Designing an antibody Fv against an Anaerolinea Rrf2 family transcriptional regulator

Target sequence: MTIKIQSIVTNVNDIDLLRCMTISYIFRGGTMFRISRRLDYGLQLMTALAQSDQNHAQATASLADRLGIPLPFLHQIGRSLIQGGLIKATPGPRGGLRLNRRAEDITLLQIVETLEGPVRITPEPNGNGNHHGVNTQVVWESLQNKVMAHLSSIRLSEIASGMESTPEKVFTTFASSN

Starting Fv: VH: QVQLQESGPGLVAPSQSLSITCTVSGFSLTSYGVNWVRQPPGKGLEWLGMITKSGSTRYNSALKSRLSISKDNSKSQVFLKMNSLHTDDTARYYCARDLPHRFDYWGQGTTVTVSS VL: DIVLTQSPASLSASVGETVTITCRASGNIGKGLAWYQQKQGKSPQLLVYYSRLLADGVPSRFSGSGSGTQYSLKINSLQPDDFGSYYCQHESSTTTFGGGTKLEIK

A model of the two together, with the target as the first chain:
Amino acid sequence: MTIKIQSIVTNVNDIDLLRCMTISYIFRGGTMFRISRRLDYGLQLMTALAQSDQNHAQATASLADRLGIPLPFLHQIGRSLIQGGLIKATPGPRGGLRLNRRAEDITLLQIVETLEGPVRITPEPNGNGNHHGVNTQVVWESLQNKVMAHLSSIRLSEIASGMESTPEKVFTTFASSN
Amino acid sequence: QVQLQESGPGLVAPSQSLSITCTVSGFSLTSYGVNWVRQPPGKGLEWLGMITKSGSTRYNSALKSRLSISKDNSKSQVFLKMNSLHTDDTARYYCARDLPHRFDYWGQGTTVTVSS
Amino acid sequence: DIVLTQSPASLSASVGETVTITCRASGNIGKGLAWYQQKQGKSPQLLVYYSRLLADGVPSRFSGSGSGTQYSLKINSLQPDDFGSYYCQHESSTTTFGGGTKLEIK
Repeated sequence: MTIKIQSIVTNVNDIDLLRCMTISYIFRGGTMFRISRRLDYGLQLMTALAQSDQNHAQATASLADRLGIPLPFLHQIGRSLIQGGLIKATPGPRGGLRLNRRAEDITLLQIVETLEGPVRITPEPNGNGNHHGVNTQVVWESLQNKVMAHLSSIRLSEIASGMESTPEKVFTTFASSN
Repeated sequence: QVQLQESGPGLVAPSQSLSITCTVSGFSLTSYGVNWVRQPPGKGLEWLGMITKSGSTRYNSALKSRLSISKDNSKSQVFLKMNSLHTDDTARYYCARDLPHRFDYWGQGTTVTVSS
Repeated sequence: DIVLTQSPASLSASVGETVTITCRASGNIGKGLAWYQQKQGKSPQLLVYYSRLLADGVPSRFSGSGSGTQYSLKINSLQPDDFGSYYCQHESSTTTFGGGTKLEIK
């Protein structure tokens, strides 16, 4: 116990907790466009499942090891994705995770909303009646709509294959060898 | 400007085959799939099938024995073929650009009448 | 295959009224529902997708809602240009449309 406690105090677990707390603070008020660790890991999980044989479940522990994601965190992410209907679990020793829909029928928007809930760019209410004939909320709503439309146009299959998506590309993905 | 335009025969005899061409512009068929939808006079919309950007096809299960969808990426054309026509196949035929959860652009449609 | 049932099949309303059209799915389709408007003699046009997102250029007096098996399209402050037919749609491995709702001026 004592040796284990000293090792815990000096190891990566304390850093990971601080990172989670930092992300929570930033997400609540510091940064509008920061992707959470949870969303990033969730997308890595979904991509790995899309790149594998859809007839075979993959053990959560094996996925966590291959992706370099802490197993308890991947279990938490997996539960959310199962609840959202994007993946399914088979219990037992030969069980694991697999997609619940074809990768081409899953969008990035569905993944984002399943893991983080609706994304709102809307600022805090800006006090009553202070406007000089300009409603800036229209600008933010327009941006919100464009972000949602773009996220909804990106298929998981495109991310997994590394194929270029629509002309409004968000990113290019290559198959991982790591 | 994204555009889709259907061209077809207008009048076809029963038991013959229908061929309709959807010509697209403003986007590449390697980037987007295309759906086929028909609408009989005074009735609703019926999905017929689609071809994905990679060339895979999907069909309405009730019609799939009579349908074939293909494309030519270099000509920006998608083709619908339907065999063994019946008078019930009289409809306006549309092509529409595929996106997840939606069809965002539609052609103006072409009317096909199946009559002896 | 999923069946989409729209109601009502037809509806009469006056300019300025608010109307609601419903679409019911035979099984859980989540948020995967779109709405189209078809004016007489014209092609369908996308209004709403993913149950609630407005397509480009669609006025905010249109709104979509619902999840699971029950969906609604609401049109506030009807304009003369809003009369026509409305269709819901779901896409999975195949695509299906609802039977349509005809919205007529009273």

The site spans helices and loops of the target. It offers acidic side chains (E104, D105, E113, E158), basic ones (R101, R102, R155) and nonpolar surface (L109, M148, A149). All structures and binding effects here come from computation, not experiment.

Binder residues carry VH or VL and are numbered sequentially along each chain; unprefixed residues are the target's. Each mutant is compared with the parent, the best design so far.

1. Q: Were the binder to carry VL K31->R + VL Y49->H + VL Y50->F, how would it fare? A: Likely far worse than the parent, with no reliable placement on the target. In the parent, VL K31 pairs with E113, framework residue VL Y49 rests on A149, and VL Y50 covers L109, Q110 and E113, hydrogen-bonding to the last. Even conservative swaps may disturb this patch when combined.

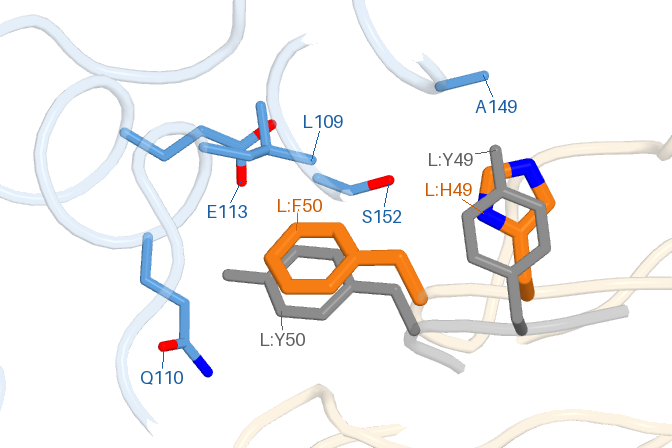
VL Y50->F and VL Y49->H near L109, Q110, E113 and A149, with old side chains gray, new ones orange and target residues blue. Dashes in these pictures mark polar contacts in a single prediction; only those that persist from model to model count as bonds in the text.

2. Q: How would you describe the impact of VH R58->L + VH D98->R + VL S92->K? A: Strongly negative, most likely; no convincing complex emerges. VH R58 had salt bridges to E104 and D105, VH D98 had one to R155, and VL S92 grazed D105. Putting arginine opposite R155 plausibly turns attraction into repulsion.

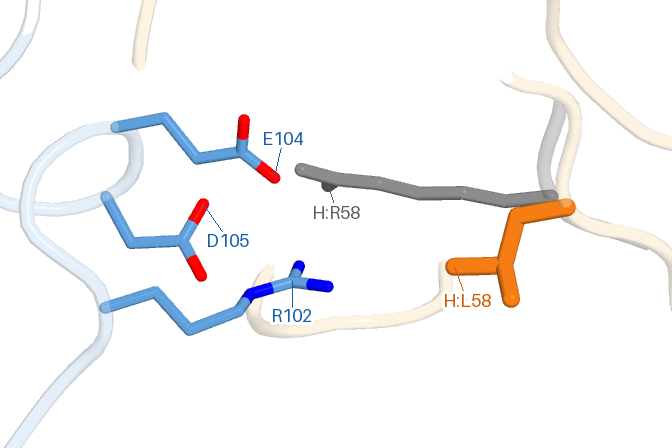
VH R58->L overlaid on the parent's pose, beside R102, E104 and D105.

3. Q: What is the predicted effect of VH T52->R + VL I29->L + VL G30->L? A: Strongly positive, and this becomes the parent. None of these positions held the target steadily before. Now VH R52, in CDR-H2, pairs with E104 despite nearby R102. In CDR-L1, VL L30 lies against G85 and R101 and bonds through its backbone to Q110, which VL L29 just brushes. VL N28 gains a backbone bond to R101, and VL E91 a salt bridge to R155. The broader footprint probably explains the gain.

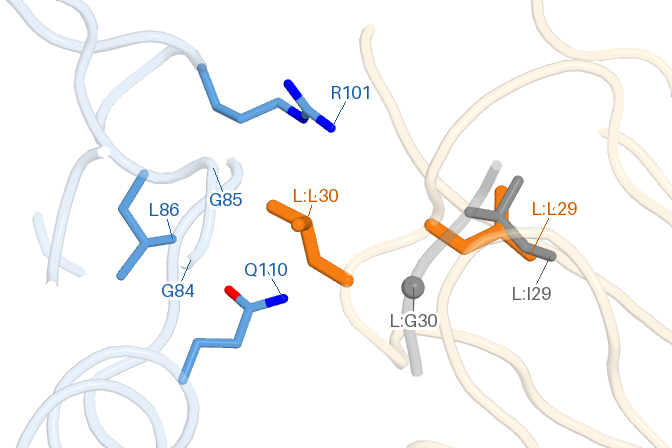
VL G30->L and VL I29->L beside G85, R101 and Q110.

4. Q: Consider VH R52->N + VH P100->Q + VL L53->W + VL E91->W. Does it raise, lower or preserve predicted binding? A: It lowers it sharply, leaving the pose uncertain. The swaps remove the charges that paired with E104 and R155, replace the proline nestled against T107, S153 and R155, and enlarge the leucine on M148. Lost charge pairing and crowding could both contribute.

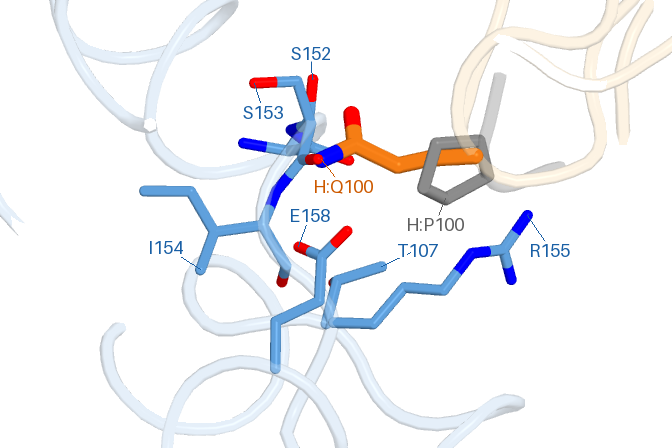
VH P100->Q superimposed on the parent's pose near T107, S153 and R155.

5. Q: Should we expect VH H101->L + VL Y50->N to leave binding intact, or change it? A: Expect a large change for the worse. VH H101 hydrogen-bonded to the backbone of D105, which a leucine side chain cannot do. VL N50 only skims L109, Q110 and E113, where tyrosine packed, and VL K31 loses E113. Asparagine seems too small for this surface.

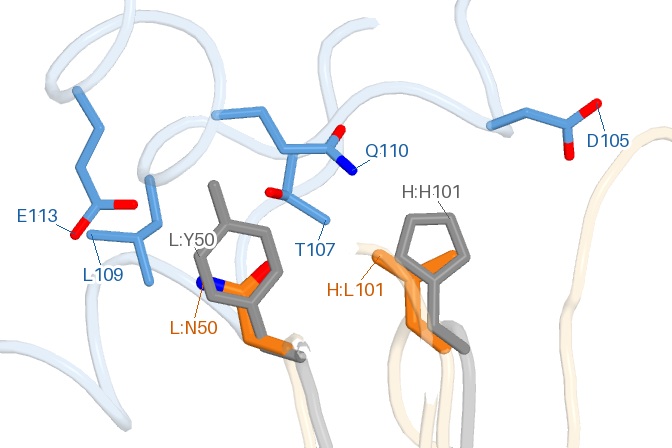
VL Y50->N and VH H101->L with D105, T107, L109, Q110 and E113.

6. Q: How would a mutant carrying VH R58->Y + VH D98->W + VH L99->F compare with the parent? A: Likely much worse, and its docking is unresolved. The charges that paired VH R58 with E104 and VH D98 with R155 are gone. Two aromatic rings may also overfill CDR-H3, where VH L99 only lightly met S153 and R155.

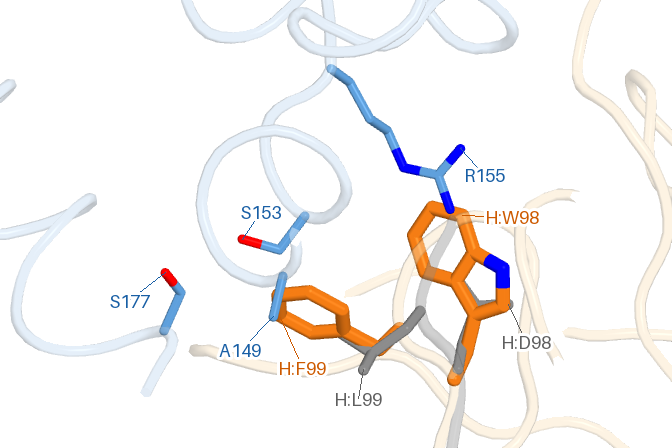
VH L99->F and VH D98->W placed on the parent's pose near S153 and R155.

7. Q: What impact would VH R58->Y + VH D98->E + VH L99->Q + VL S93->R have? A: Positive, most likely, and all four carry forward. VH E98 keeps the bridge to R155, while VH Q99 remains peripheral. VH Y58 only grazes E104, but VL R93 in CDR-L3, formerly a serine with little contact, now pairs with that acid and packs against R102 despite their like charges. Since tyrosine at VH 58 is tolerated here, the previous mutant's trouble probably lay in CDR-H3.

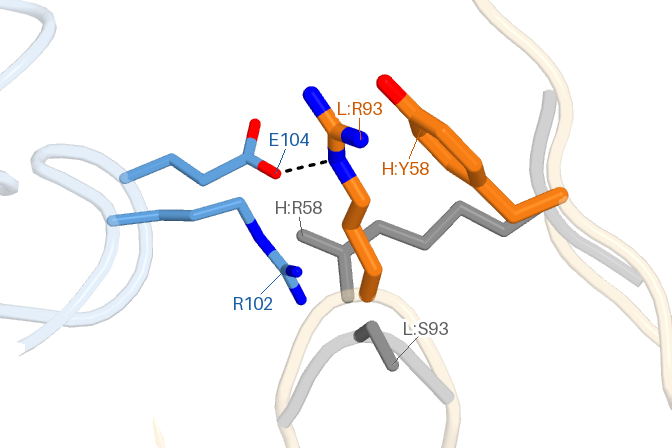
VL S93->R and VH R58->Y near R102 and E104, with the earlier binder laid onto the new pose.

8. Q: In brief, what is the modelled effect of VH R52->S + VL L30->G + VL R93->S? A: Very negative. Both salt bridges to E104 disappear, although VL S93 hydrogen-bonds to R102. VL G30 keeps the backbone bond to Q110 but has no side chain to lay on G85 and R101. The binder appears to lose two anchoring patches at once.

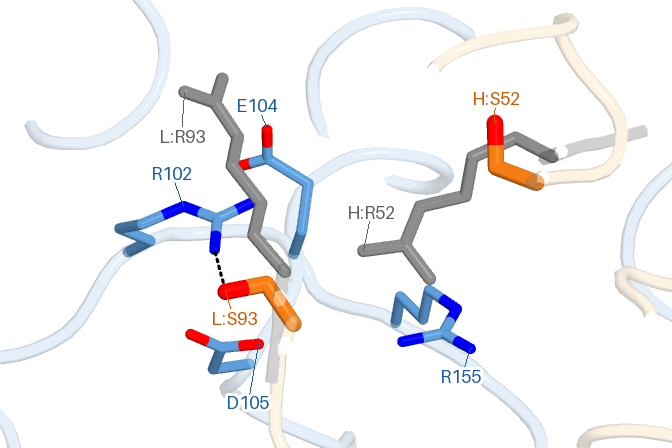
VL R93->S and VH R52->S around R102, E104 and D105.

9. Q: Take VH P100->A + VH R102->K + VL Y49->H + VL R93->D. Does predicted binding rise, fall or hold? A: It falls steeply, and the pose shifts. VH K102 still bonds to S152 and VL H49 packs on A149, but VH A100 retains only S153 of proline's three partners. VL D93 trades E104 for a bridge to the target's R102, at the price of sitting near acidic D105. VL E91 loses R155, and the new hydrogen bonds elsewhere apparently cannot compensate.

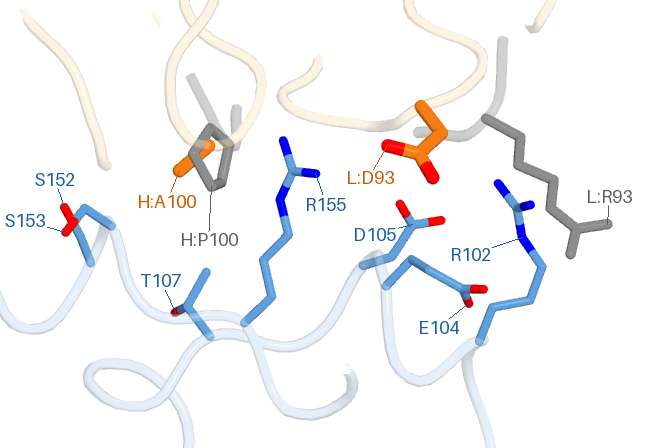
VL R93->D and VH P100->A among R102, E104, D105, T107, S153 and R155.

10. Q: Would VH H101->L + VL R93->Q be expected to alter binding? A: Yes, for the worse. VH L101 settles on T107, which histidine hardly reached, while VH P100 loses that contact. VL Q93 gives up the E104 bridge for hydrogen bonds to R102 and D105, and VH R52 gains a bridge to D105. With such mixed changes, the contacts do not clearly explain the decline.

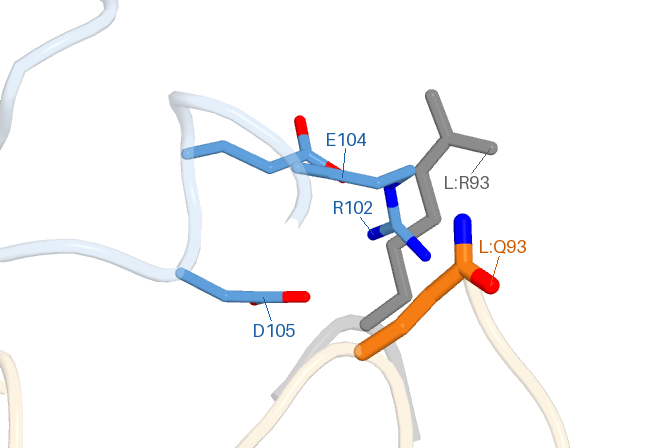
VL R93->Q next to R102, E104 and D105.

11. Q: Were the binder given VH Y58->W + VH P100->L + VL Y50->I, how would it do? A: Likely far worse, with no trustworthy binding arrangement. VH Y58 had little contact to lose, so suspicion falls on replacing the compact proline beside S153 and R155 and the flat ring over L109, Q110 and E113. Being hydrophobic may not suffice without the matching shape.

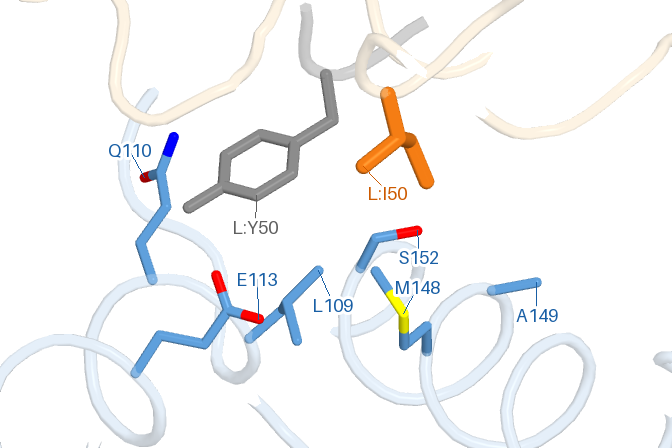
VL Y50->I facing L109, Q110 and E113.

12. Q: How would you rate the impact of VH S31->T + VL L30->V + VL Y49->R? A: Heavily negative, most likely; the Fv finds no well-defined seat. VH S31 had no lasting contact. Valine may be too short to reach G85 and R101 as leucine did, and arginine brings a charge where VL Y49 lightly met uncharged A149 and S152.

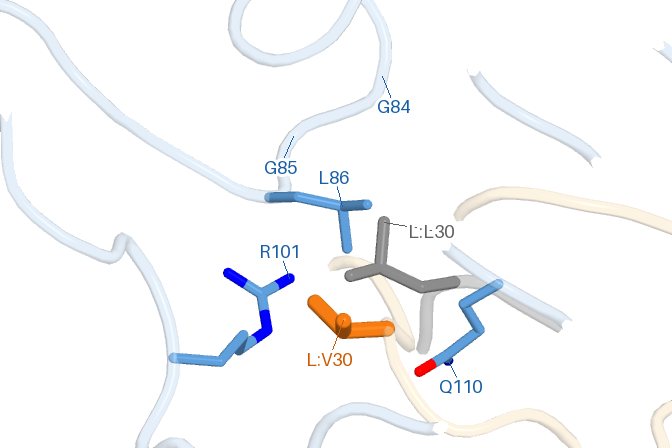
VL L30->V mapped onto the parent's pose by G85, R101 and Q110.

13. Q: What is the computed effect of VL G32->N + VL S51->A? A: Positive, making this the parent. VL N32 adds a hydrogen bond to Q110 where glycine had no steady contact, while VL 51 stays off the target. VH H101 now packs on D105, and VL S92 bonds through its backbone to R102. These gains seem to outweigh losing the VL K31 bridge and VL Y50 hydrogen bond to E113, along with VH P100's contact with T107.

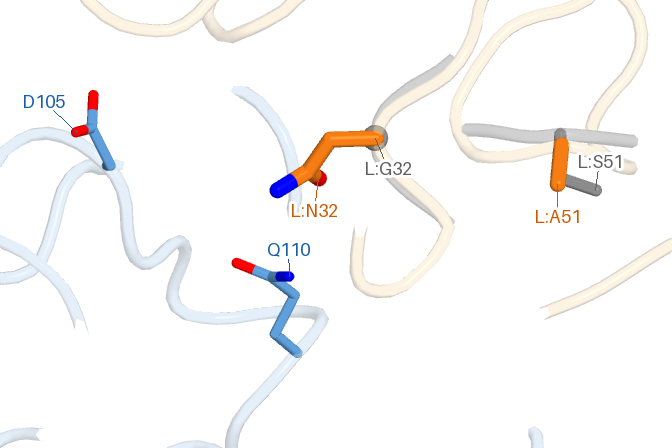
VL G32->N and VL S51->A, shown with D105 and Q110.

14. Q: Consider VL R52->Y + VL R93->G. Is predicted binding raised, lowered or preserved? A: Roughly preserved, and the parent stays. VL Y52 replaces a salt bridge to E113 with a hydrogen bond, and VL K31 regains its bridge there. VL G93 gives up E104, but VH Y58 now hydrogen-bonds to it. Neighbors apparently can stand in for these two arginines.

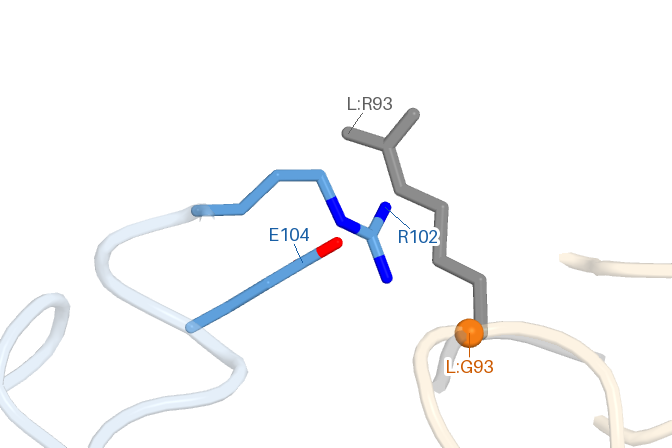
VL R93->G close to R102 and E104.

15. Q: Should we expect VH P100->Q + VL L30->W + VL Y50->H + VL L53->M to leave binding as it is? A: No, expect it to become much worse, with no dependable pose. Four packing residues change together: those on S153 and R155, on G85 and R101, on L109, Q110 and E113, and on M148. The fit probably suffers, though no single swap can be blamed.

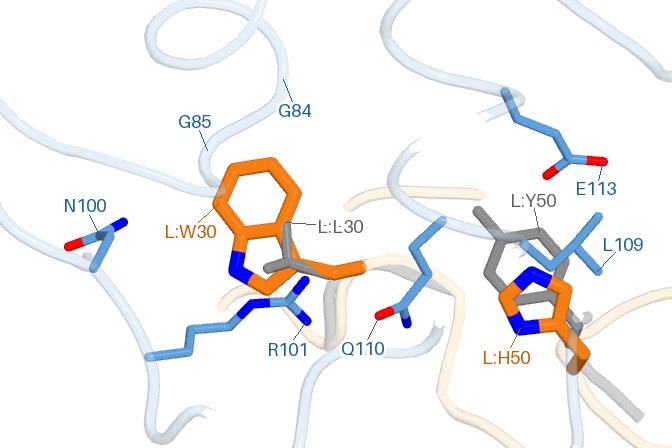
VL L30->W and VL Y50->H near G85, R101, L109, Q110 and E113.

The best design is mutant 13, which combines the swaps of mutants 3, 7 and 13. It has a confidently modelled interface and is predicted to bind far better than the start.

Final Fv: VH: QVQLQESGPGLVAPSQSLSITCTVSGFSLTSYGVNWVRQPPGKGLEWLGMIRKSGSTYYNSALKSRLSISKDNSKSQVFLKMNSLHTDDTARYYCAREQPHRFDYWGQGTTVTVSS VL: DIVLTQSPASLSASVGETVTITCRASGNLLKNLAWYQQKQGKSPQLLVYYARLLADGVPSRFSGSGSGTQYSLKINSLQPDDFGSYYCQHESRTTTFGGGTKLEIK

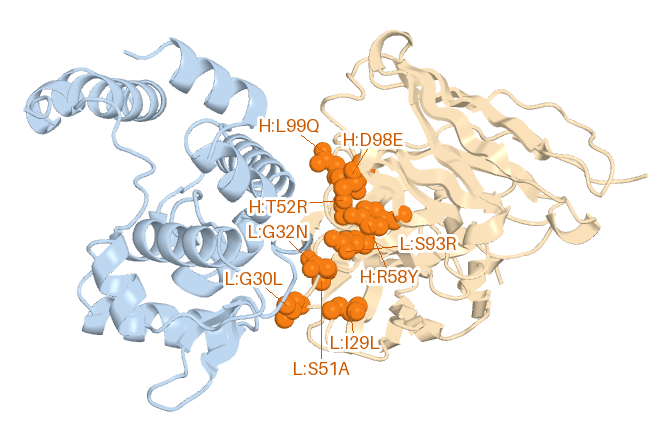
The final complex, with the target pale blue, the binder pale orange and side chains that differ from the start as orange spheres.

What does this target want? Because swaps came in groups, each preference is an inference. The predictions favor complementary charges: arginine at VH 52 for E104, lysine at VH 53 for E158, and an acid at VH 98 for R155. Arginines at VL 93 and VL 52 suit E104 and E113 but appear replaceable.

For packing, they favor leucine at VL 30 against G85 and R101, proline at VH 100 against S153 and R155, tyrosine at VL 50 over L109, Q110 and E113, tyrosine at VL 49 on A149, and leucine at VL 53 on M148. For hydrogen bonds, they favor asparagine at VL 32 for Q110, histidine at VH 101 for D105, and arginine at VH 102 for S152.

They argue against arginine or a bulky ring at VH 98, leucine at VH 101, and stripping both arginines from E104. Every mutant that replaced VL L30, VL Y50 or VH P100 was predicted to be far worse, whereas the largest gain came from giving idle positions side chains that reach the target.